# Reading the interface between a minibinder and YadV

The starting design is a 91-residue minibinder that lays its first strand alongside a strand of its target, the fimbrial chaperone YadV from Burkholderiaceae. Structures and outcomes alike come from computation, not from experiment.

Target sequence: MNFLTRHSLAALYLLGALLSASAHANVVISGTRVIYPAEQREVSVKLTNEGDRPALMQAWIDSGNANESPEESAAPFMLTPPLARVEPGKGQTLRLVYLKEPLPVDRESVFYLNVLDIPPSARPGDEHNQLQVAFRTRIKIFFRPSGLHGDPDSAAEQLTWKLIRESSGAYTLECQNTSPYHVSLTEVRLQHGGQTEEGGVGMVAPNATFRFALKGLATLPTGPLELHYTSMNDYGAGVPHQTQIMP

Starting binder: MSKKEELLEAIVEAIKEKMKTEEFKKLDEEASKIGNSPTFNAIVNQEKIPRPKKFKLKNENGETEVYVKVGSAEITFDDKEYYIQIYKRIK

The two are predicted to dock like this:
Amino acid sequence: MNFLTRHSLAALYLLGALLSASAHANVVISGTRVIYPAEQREVSVKLTNEGDRPALMQAWIDSGNANESPEESAAPFMLTPPLARVEPGKGQTLRLVYLKEPLPVDRESVFYLNVLDIPPSARPGDEHNQLQVAFRTRIKIFFRPSGLHGDPDSAAEQLTWKLIRESSGAYTLECQNTSPYHVSLTEVRLQHGGQTEEGGVGMVAPNATFRFALKGLATLPTGPLELHYTSMNDYGAGVPHQTQIMP
Amino acid sequence: MSKKEELLEAIVEAIKEKMKTEEFKKLDEEASKIGNSPTFNAIVNQEKIPRPKKFKLKNENGETEVYVKVGSAEITFDDKEYYIQIYKRIK
Repeated sequence: MNFLTRHSLAALYLLGALLSASAHANVVISGTRVIYPAEQREVSVKLTNEGDRPALMQAWIDSGNANESPEESAAPFMLTPPLARVEPGKGQTLRLVYLKEPLPVDRESVFYLNVLDIPPSARPGDEHNQLQVAFRTRIKIFFRPSGLHGDPDSAAEQLTWKLIRESSGAYTLECQNTSPYHVSLTEVRLQHGGQTEEGGVGMVAPNATFRFALKGLATLPTGPLELHYTSMNDYGAGVPHQTQIMP
Repeated sequence: MSKKEELLEAIVEAIKEKMKTEEFKKLDEEASKIGNSPTFNAIVNQEKIPRPKKFKLKNENGETEVYVKVGSAEITFDDKEYYIQIYKRIK
């Protein structure tokens, strides 16, 4: 079953009622990421419908290809229930169970939890012009083996950086992560001579590099280069960091 | 008015504006040659994700509905980007 088998009959609600302030479904995931310690038999994720109307919730896991349908998932997890009606003010607990298919034991693996929040169908048989709006939330799942060196917070502090000129003439910041953890960055800024260049967002995988484009940088800066970046910790909080780039 | 209600209003407005464009009208006309239904489905993501050009959906009665992509829109609301894919039911 995938989200595309959901009901399509809410256009009067969506066209008219979206302009109304009185009632709506609002399924919220508790947290912005899921940490799955490899030794755990299961991990729970709590959803809450904070709106005034029932919601149909569809949930599935993908392995990094956001275009995977629920039926196409090859992720080594079972998610229960994959489909539920959540009444206003009520919660739904999702159970995430690792199926023991082999994954690296010396580094984190990343997967993604998808939750599609569909308002309930309008009246059956409504033939009027209809527009349905469905929200999809996608958060990271970090599968974390026991015994990894360091910790996620120190991994973010230990990133190293280079300024690279691409063959196209564009500049990028190359970030190296020698830790066994993923480091998610929500902000990367290069400061030089009173000017700031934005590097955007990204995630640096364990033992890997990642390049952040500096679209506004046309020439090689001179003098000290100061880099500010913000990592996201296990609890979803931004953690600011500052370092210097050596040319 | 709540932030989610304001977001939904912004999304619907962006869809309505997209539906006025010649690009949308052309794709809507092409889809209508296959099947003519007044139903549209818009999927909203905070991540820029390619979506399939065609998909099938079973409705409450077990009947298969078929949708084709007829447009896309992007908005910024409360300093966040939202990516909207618009589909027309053709069956």

Binder residues Pro38, Phe40, Ala42 and Val44 form a ladder of backbone hydrogen bonds with target Gln130, Gln132, Ala134 and Arg136. The binder's first helix covers the intervening hydrophobic side chains, target Leu131, Val133 and Phe135. Each candidate is made from the best design so far, the incumbent, and compared with it.

## 1. Glu9→Phe

What does an aromatic ring on the binder's first helix, Glu9→Phe, bring? The predicted effect is neutral. Glutamate has no lasting partner, whereas phenylalanine rests on target Leu18, but the added contact brings no clear advantage. The starting design remains the incumbent.

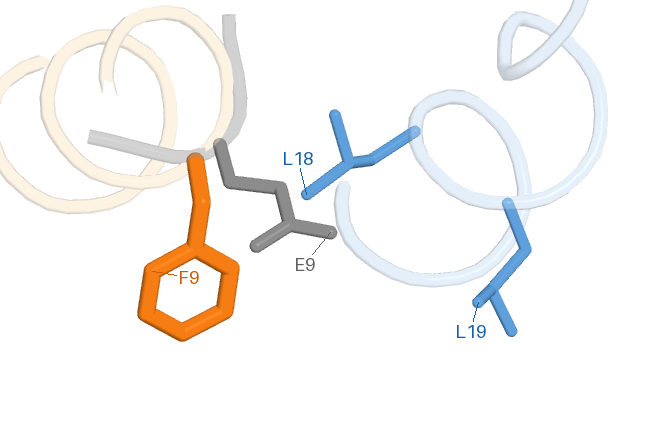
Glu9→Phe near target Leu18 and Leu19, with the old side chain gray, the new one orange and target residues blue. Dashes in these pictures mark polar contacts in a single prediction; the text follows the consensus of the predictions, so the two can differ.

## 2. Glu9→Lys

What about reversing the charge with Glu9→Lys? Again, little change is predicted. The binder shifts, but neither side chain holds on to the target, suggesting that charge matters little here.

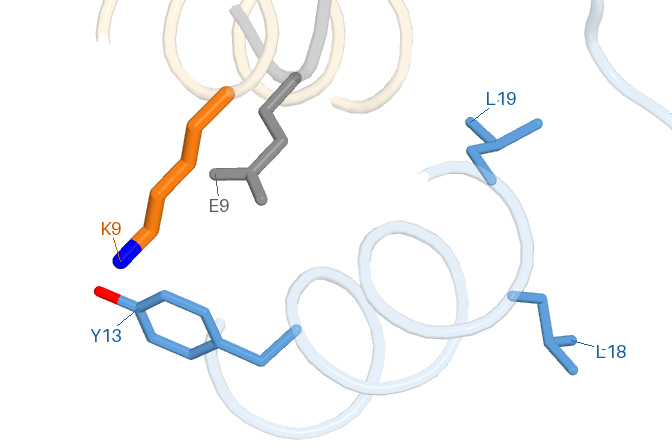
Glu9→Lys with target Tyr13, Leu18 and Leu19.

## 3. Phe55→Met and Glu65→Lys

How do Phe55→Met and Glu65→Lys, in the binder's second and third strands, fare? The predicted effect is positive, and this candidate becomes the incumbent.

Neither position steadily touches the target before or after. The binder settles differently, however: its Thr39 meets target Gln130, its Asn41 hydrogen-bonds to target Gln132, and its Ala42 rests against target Val133. The benefit may therefore be indirect, and neither mutation can be credited alone.

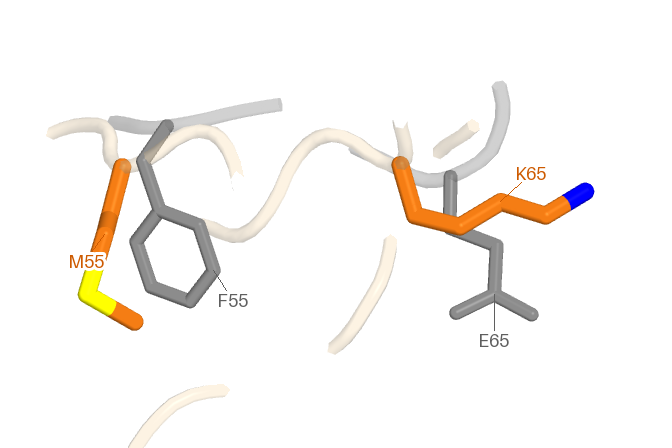
Phe55→Met and Glu65→Lys, with the old binder laid onto the new pose.

## 4. Asn41→Leu

What happens when Asn41→Leu puts a hydrophobic side chain on the pairing strand? This has a positive predicted effect and is carried forward.

The hydrogen bond to target Gln132 gives way to packing against the same residue. Leucine may suit the spot because it favors strands more than asparagine does and can cover glutamine's methylene groups. Elsewhere, binder Leu57 gains target Gln58, while the losses include a salt bridge between binder Lys58 and target Glu71.

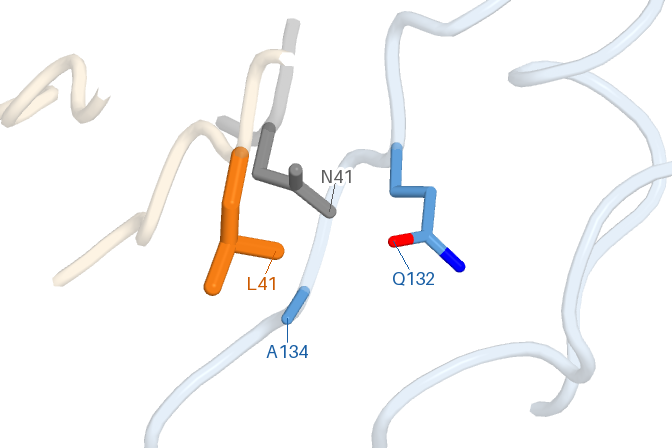
Asn41→Leu beside target Gln132 and Ala134.

## 5. Leu8→Glu and Pro50→Ala

Where do Leu8→Glu in the helix and Pro50→Ala in a loop lead? Together they are predicted to be neutral. Leucine contacts target Val133, while glutamate lies against target His24 and Phe135. Alanine keeps proline's backbone hydrogen bond to target Asn67, a bond that needs no particular side chain.

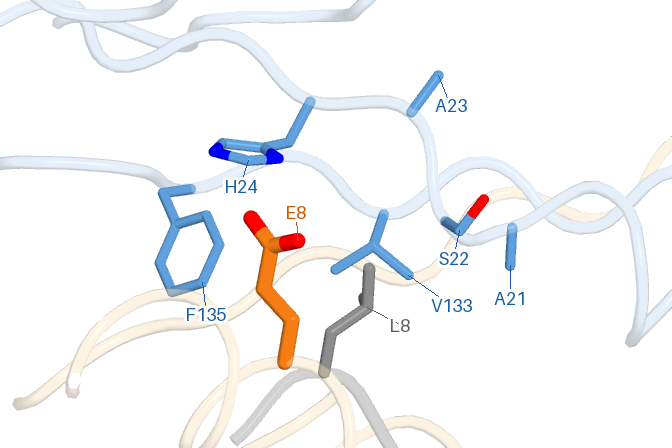
Leu8→Glu among target residues including His24, Val133 and Phe135.

## 6. Val12→Phe and Ala42→Leu

What comes of adding bulk through Val12→Phe and Ala42→Leu? The prediction hardly moves. Both larger side chains reach target Leu131 and Val133, and the backbone pairing at binder position 42 survives. However, binder Ile15 loses target Leu131, among other losses, so the new packing may merely replace the old.

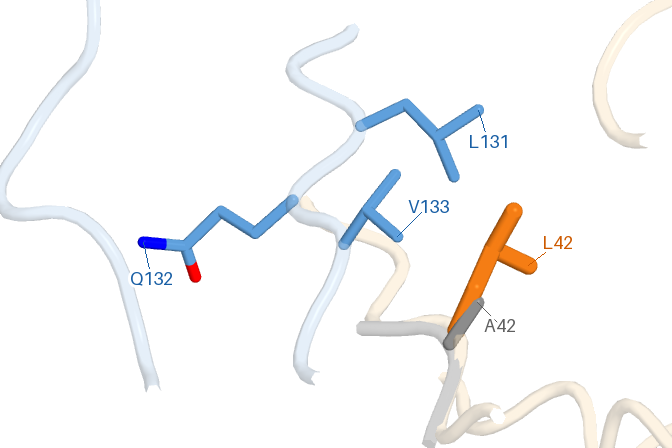
Ala42→Leu beside target Leu131, Gln132 and Val133.

## 7. Glu9→Lys and Ile43→Phe

How does the binder respond to Glu9→Lys combined with Ile43→Phe in the pairing strand? The predicted effect is strongly negative.

Binder position 9 still lacks a steady partner. Phenylalanine keeps isoleucine's contact with target Leu116 and adds Ala134, but binder Pro38, Pro50 and Leu57 lose contacts as others form. Since Glu9→Lys alone is neutral in the starting design, suspicion falls on the ring, which may be too bulky for this site.

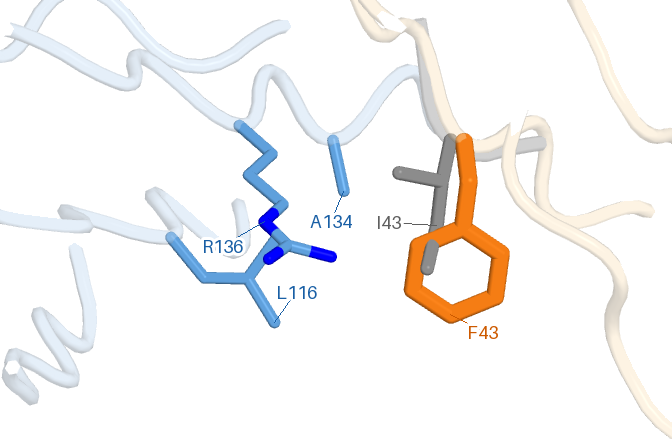
Ile43→Phe with target Leu116, Ala134 and Arg136.

## 8. Ile11→Asp and Ile43→Phe

And if Ile43→Phe comes with Ile11→Asp in the helix? Here too the predicted effect is large and negative. In the incumbent, Ile11 covers target Phe135 and Ile43 meets target Leu116. The candidate cannot be placed reliably, so its contacts are unknown. Burying a charge against an aromatic ring is plausibly costly, but aspartate's share is not isolated.

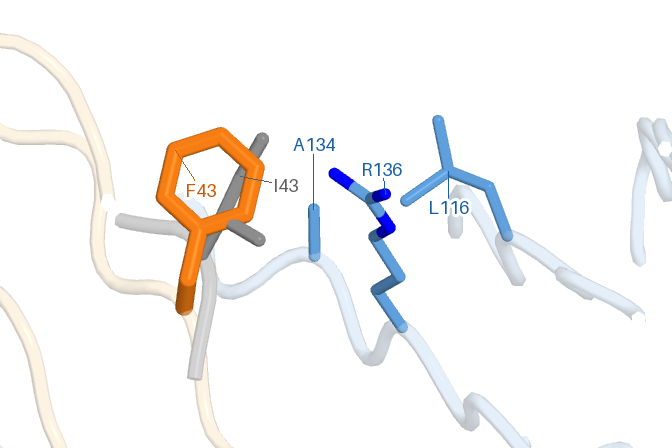
Ile43→Phe shown with target Leu116, Ala134 and Arg136.

## 9. Ile15→Val and Arg51→Ser

What follows from shortening two side chains, Ile15→Val in the helix and Arg51→Ser in a loop? A positive predicted effect makes this the new incumbent.

Valine keeps the contact with target Leu131. Binder Arg51 hydrogen-bonds to the backbone of target Ala66 but sits near the like charge of target Arg136, whereas serine only grazes target Ala66 and Asn67. Relief of repulsion is a plausible reason, though this pair alone cannot establish it. Binder Ile11, Val12 and Ile43 also gain packing, while binder Glu47 loses its salt bridge to target Arg138.

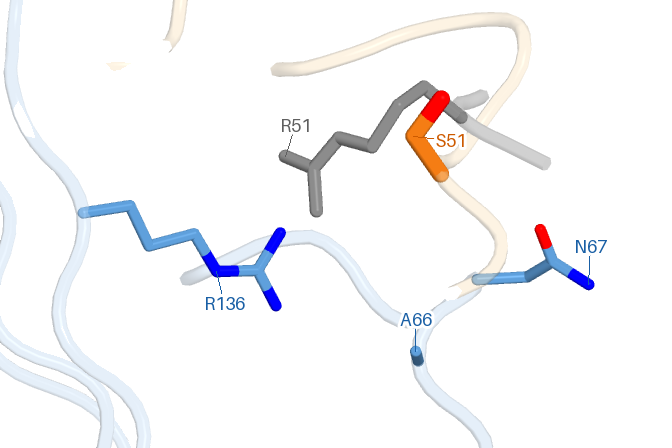
Arg51→Ser near target Ala66, Asn67 and Arg136.

## 10. Val15→Ile

Does restoring the longer side chain, Val15→Ile, matter? Its predicted effect is negligible, so valine stays. Either residue reaches target Leu131, although binder Ile11 and Val12 now lose their added packing. This points to Arg51→Ser as the main source of the preceding gain.

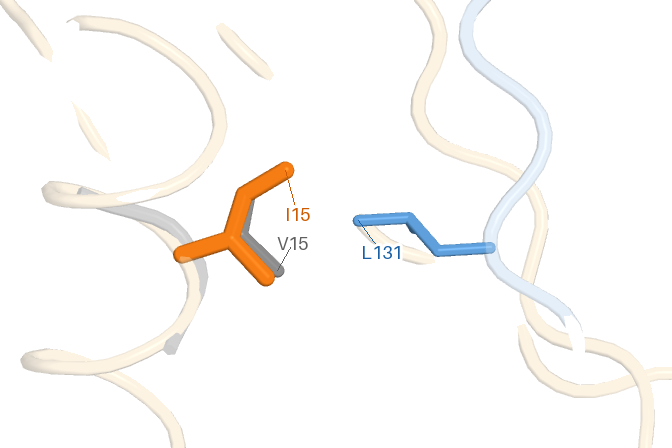
Val15→Ile beside target Leu131, with the old binder laid onto the new pose.

## 11. Phe40→Arg and Ile43→Pro

What do Phe40→Arg and Ile43→Pro do in the pairing strand? Their predicted effect is sharply negative. The binder sits in a different place, its position 40 no longer bonding to target Gln130 and Gln132, and its position 43 leaving target Leu116 and Arg136. Proline lacks an amide hydrogen and fits strands poorly, so it may disrupt the pairing, though arginine could contribute too.

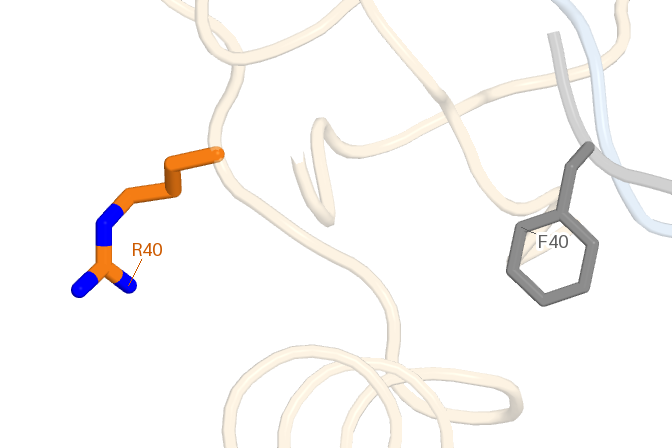
Phe40→Arg, with the old binder laid onto the new pose.

## 12. Met1→Ile

How about Met1→Ile, at the binder's amino terminus? No appreciable effect is predicted, consistent with neither residue making lasting contact with the target.

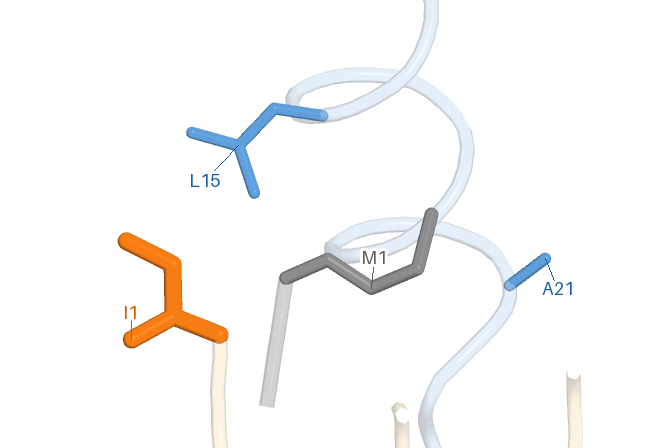
Met1→Ile with target Leu15 and Ala21.

## 13. Glu47→Gln

What results when Glu47→Gln removes a loop charge? The candidate comes out level with the incumbent. Glutamate by now only brushes target Arg138, as does glutamine, so there is probably little attraction to lose.

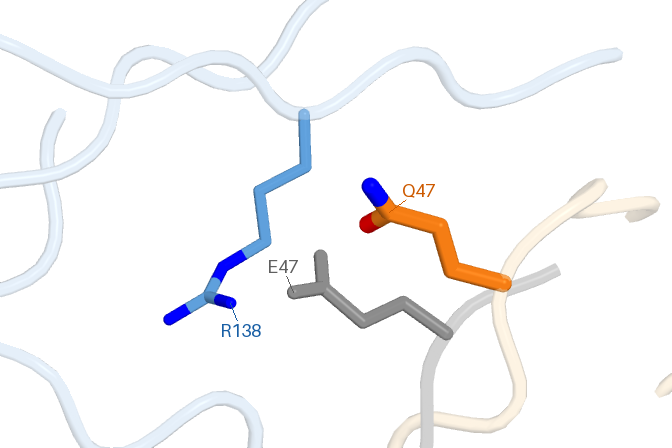
Glu47→Gln near target Arg138.

## 14. Leu7→Ile

Does moving a side-chain branch in the helix, Leu7→Ile, make a difference? The predicted effect is neutral. Isoleucine gives up leucine's contact with target Phe135, and binder Val12 loses target Leu131. Other binder residues also cover Phe135, which may cushion the change.

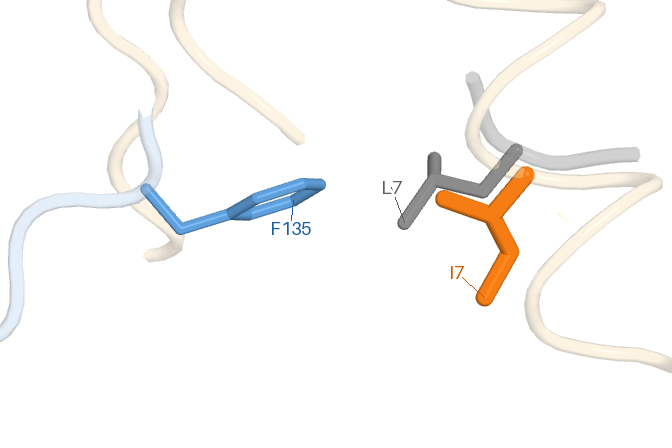
Leu7→Ile near target Phe135.

## 15. Met1→Gln and Glu60→Gln

What do two glutamines, Met1→Gln and Glu60→Gln, amount to? They leave the prediction about where it stands. The previously unengaged terminus hydrogen-bonds to target Asp52. Binder loop position 60 keeps target Leu56 but loses target Pro120 and a salt bridge to target Arg85. These changes may cancel, or each may matter little.

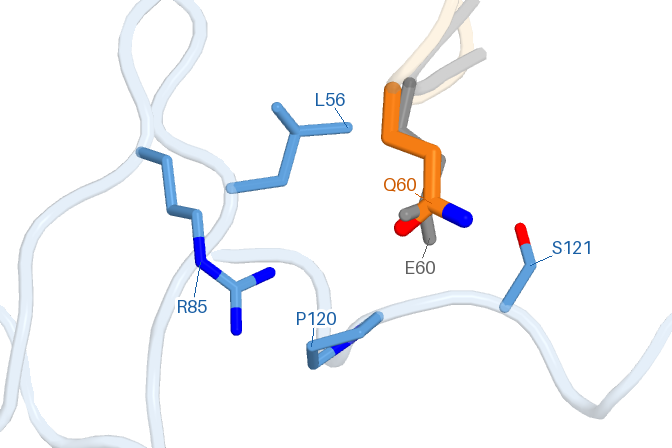
Glu60→Gln with target Leu56, Arg85, Pro120 and Ser121.

## 16. Leu8→Met

How does a more flexible helix side chain, Leu8→Met, compare? The predicted effect is essentially nil. Leucine now touches target His24, Val133 and Phe135. Methionine retains the latter two, perhaps enough hydrophobic cover even though binder Lys4 also leaves Phe135.

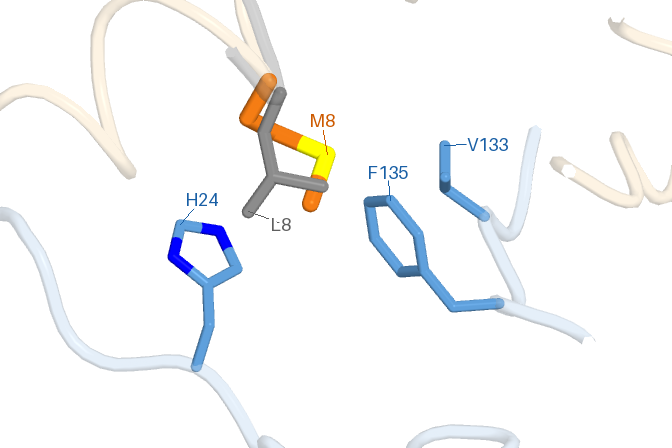
Leu8→Met beside target His24, Val133 and Phe135.

## 17. Thr39→Lys and Leu41→Lys

What if Thr39→Lys and Leu41→Lys add charge to the pairing strand? On balance, the predicted effect is neutral.

Where threonine skims target Gln130 and Gln132, binder Lys39 forms a salt bridge with target Glu127 and hydrogen-bonds to its backbone. Binder Lys41 trades packing against target Gln132 for a hydrogen bond. Exposed polar contacts compete with water, which may limit their value.

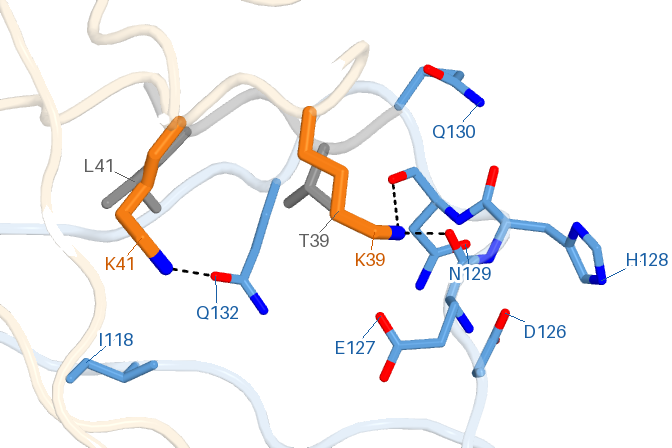
Thr39→Lys and Leu41→Lys among target residues including Glu127, Gln130 and Gln132.

## 18. Glu5→Asp and Val12→Ser

How does the helix take Glu5→Asp and Val12→Ser? Little effect is predicted, and the incumbent stays. Aspartate loses glutamate's contacts with target Ala21 and Ser22, and serine scarcely reaches valine's partner, target Leu131. These contacts seem dispensable, although a new one between binder Ile49 and target Arg138 may compensate.

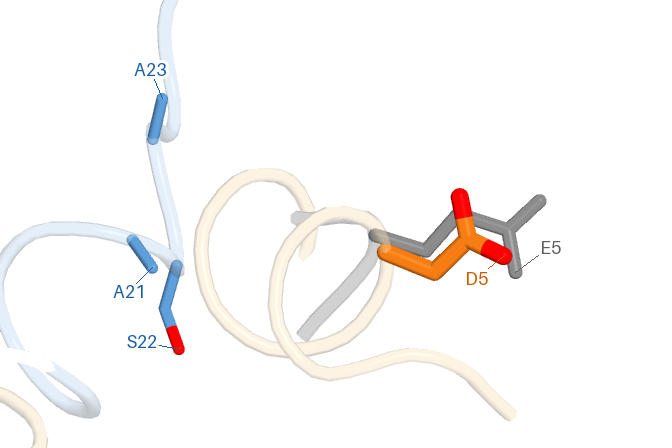
Glu5→Asp near target Ala21, Ser22 and Ala23.

## What YadV asks of a binder

The best design carries Ile15→Val, Asn41→Leu, Arg51→Ser, Phe55→Met and Glu65→Lys. Relative to the start, their combined predicted effect is strongly positive, and the interface is modelled with confidence.

Final binder: MSKKEELLEAIVEAVKEKMKTEEFKKLDEEASKIGNSPTFLAIVNQEKIPSPKKMKLKNENGETKVYVKVGSAEITFDDKEYYIQIYKRIK

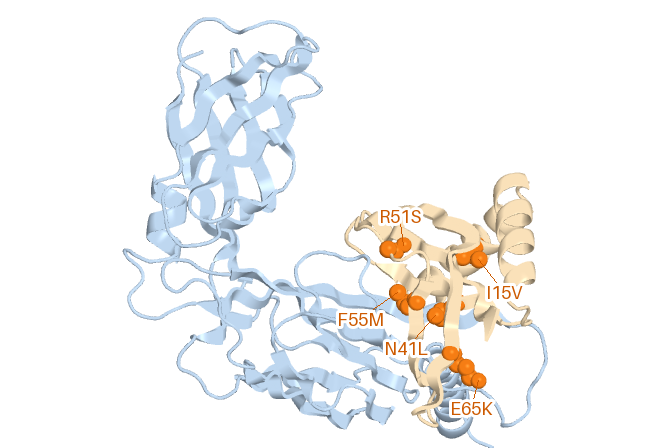
The final complex, with the target pale blue, the binder pale orange and side chains that differ from the start as orange spheres.

The predictions favor an unbroken backbone pairing of binder positions 38 to 44 with target Gln130 through Arg136. Along that stretch, leucine is preferred to asparagine at 41, and isoleucine suits 43, against target Leu116. They also favor a largely hydrophobic helix face, with binder Leu7, Leu8, Ile11 and Val15 over target Leu131, Val133 and Phe135, though positions 7, 8, 12 and 15 tolerate change. At binder position 51, a small neutral residue appears preferable to a positive charge near target Arg136.

The changes to avoid are phenylalanine or proline at binder position 43, aspartate at 11 and arginine at 40, bearing in mind that each appears only in a paired mutation. Extra bulk on the helix and added peripheral contacts bring no clear predicted gain.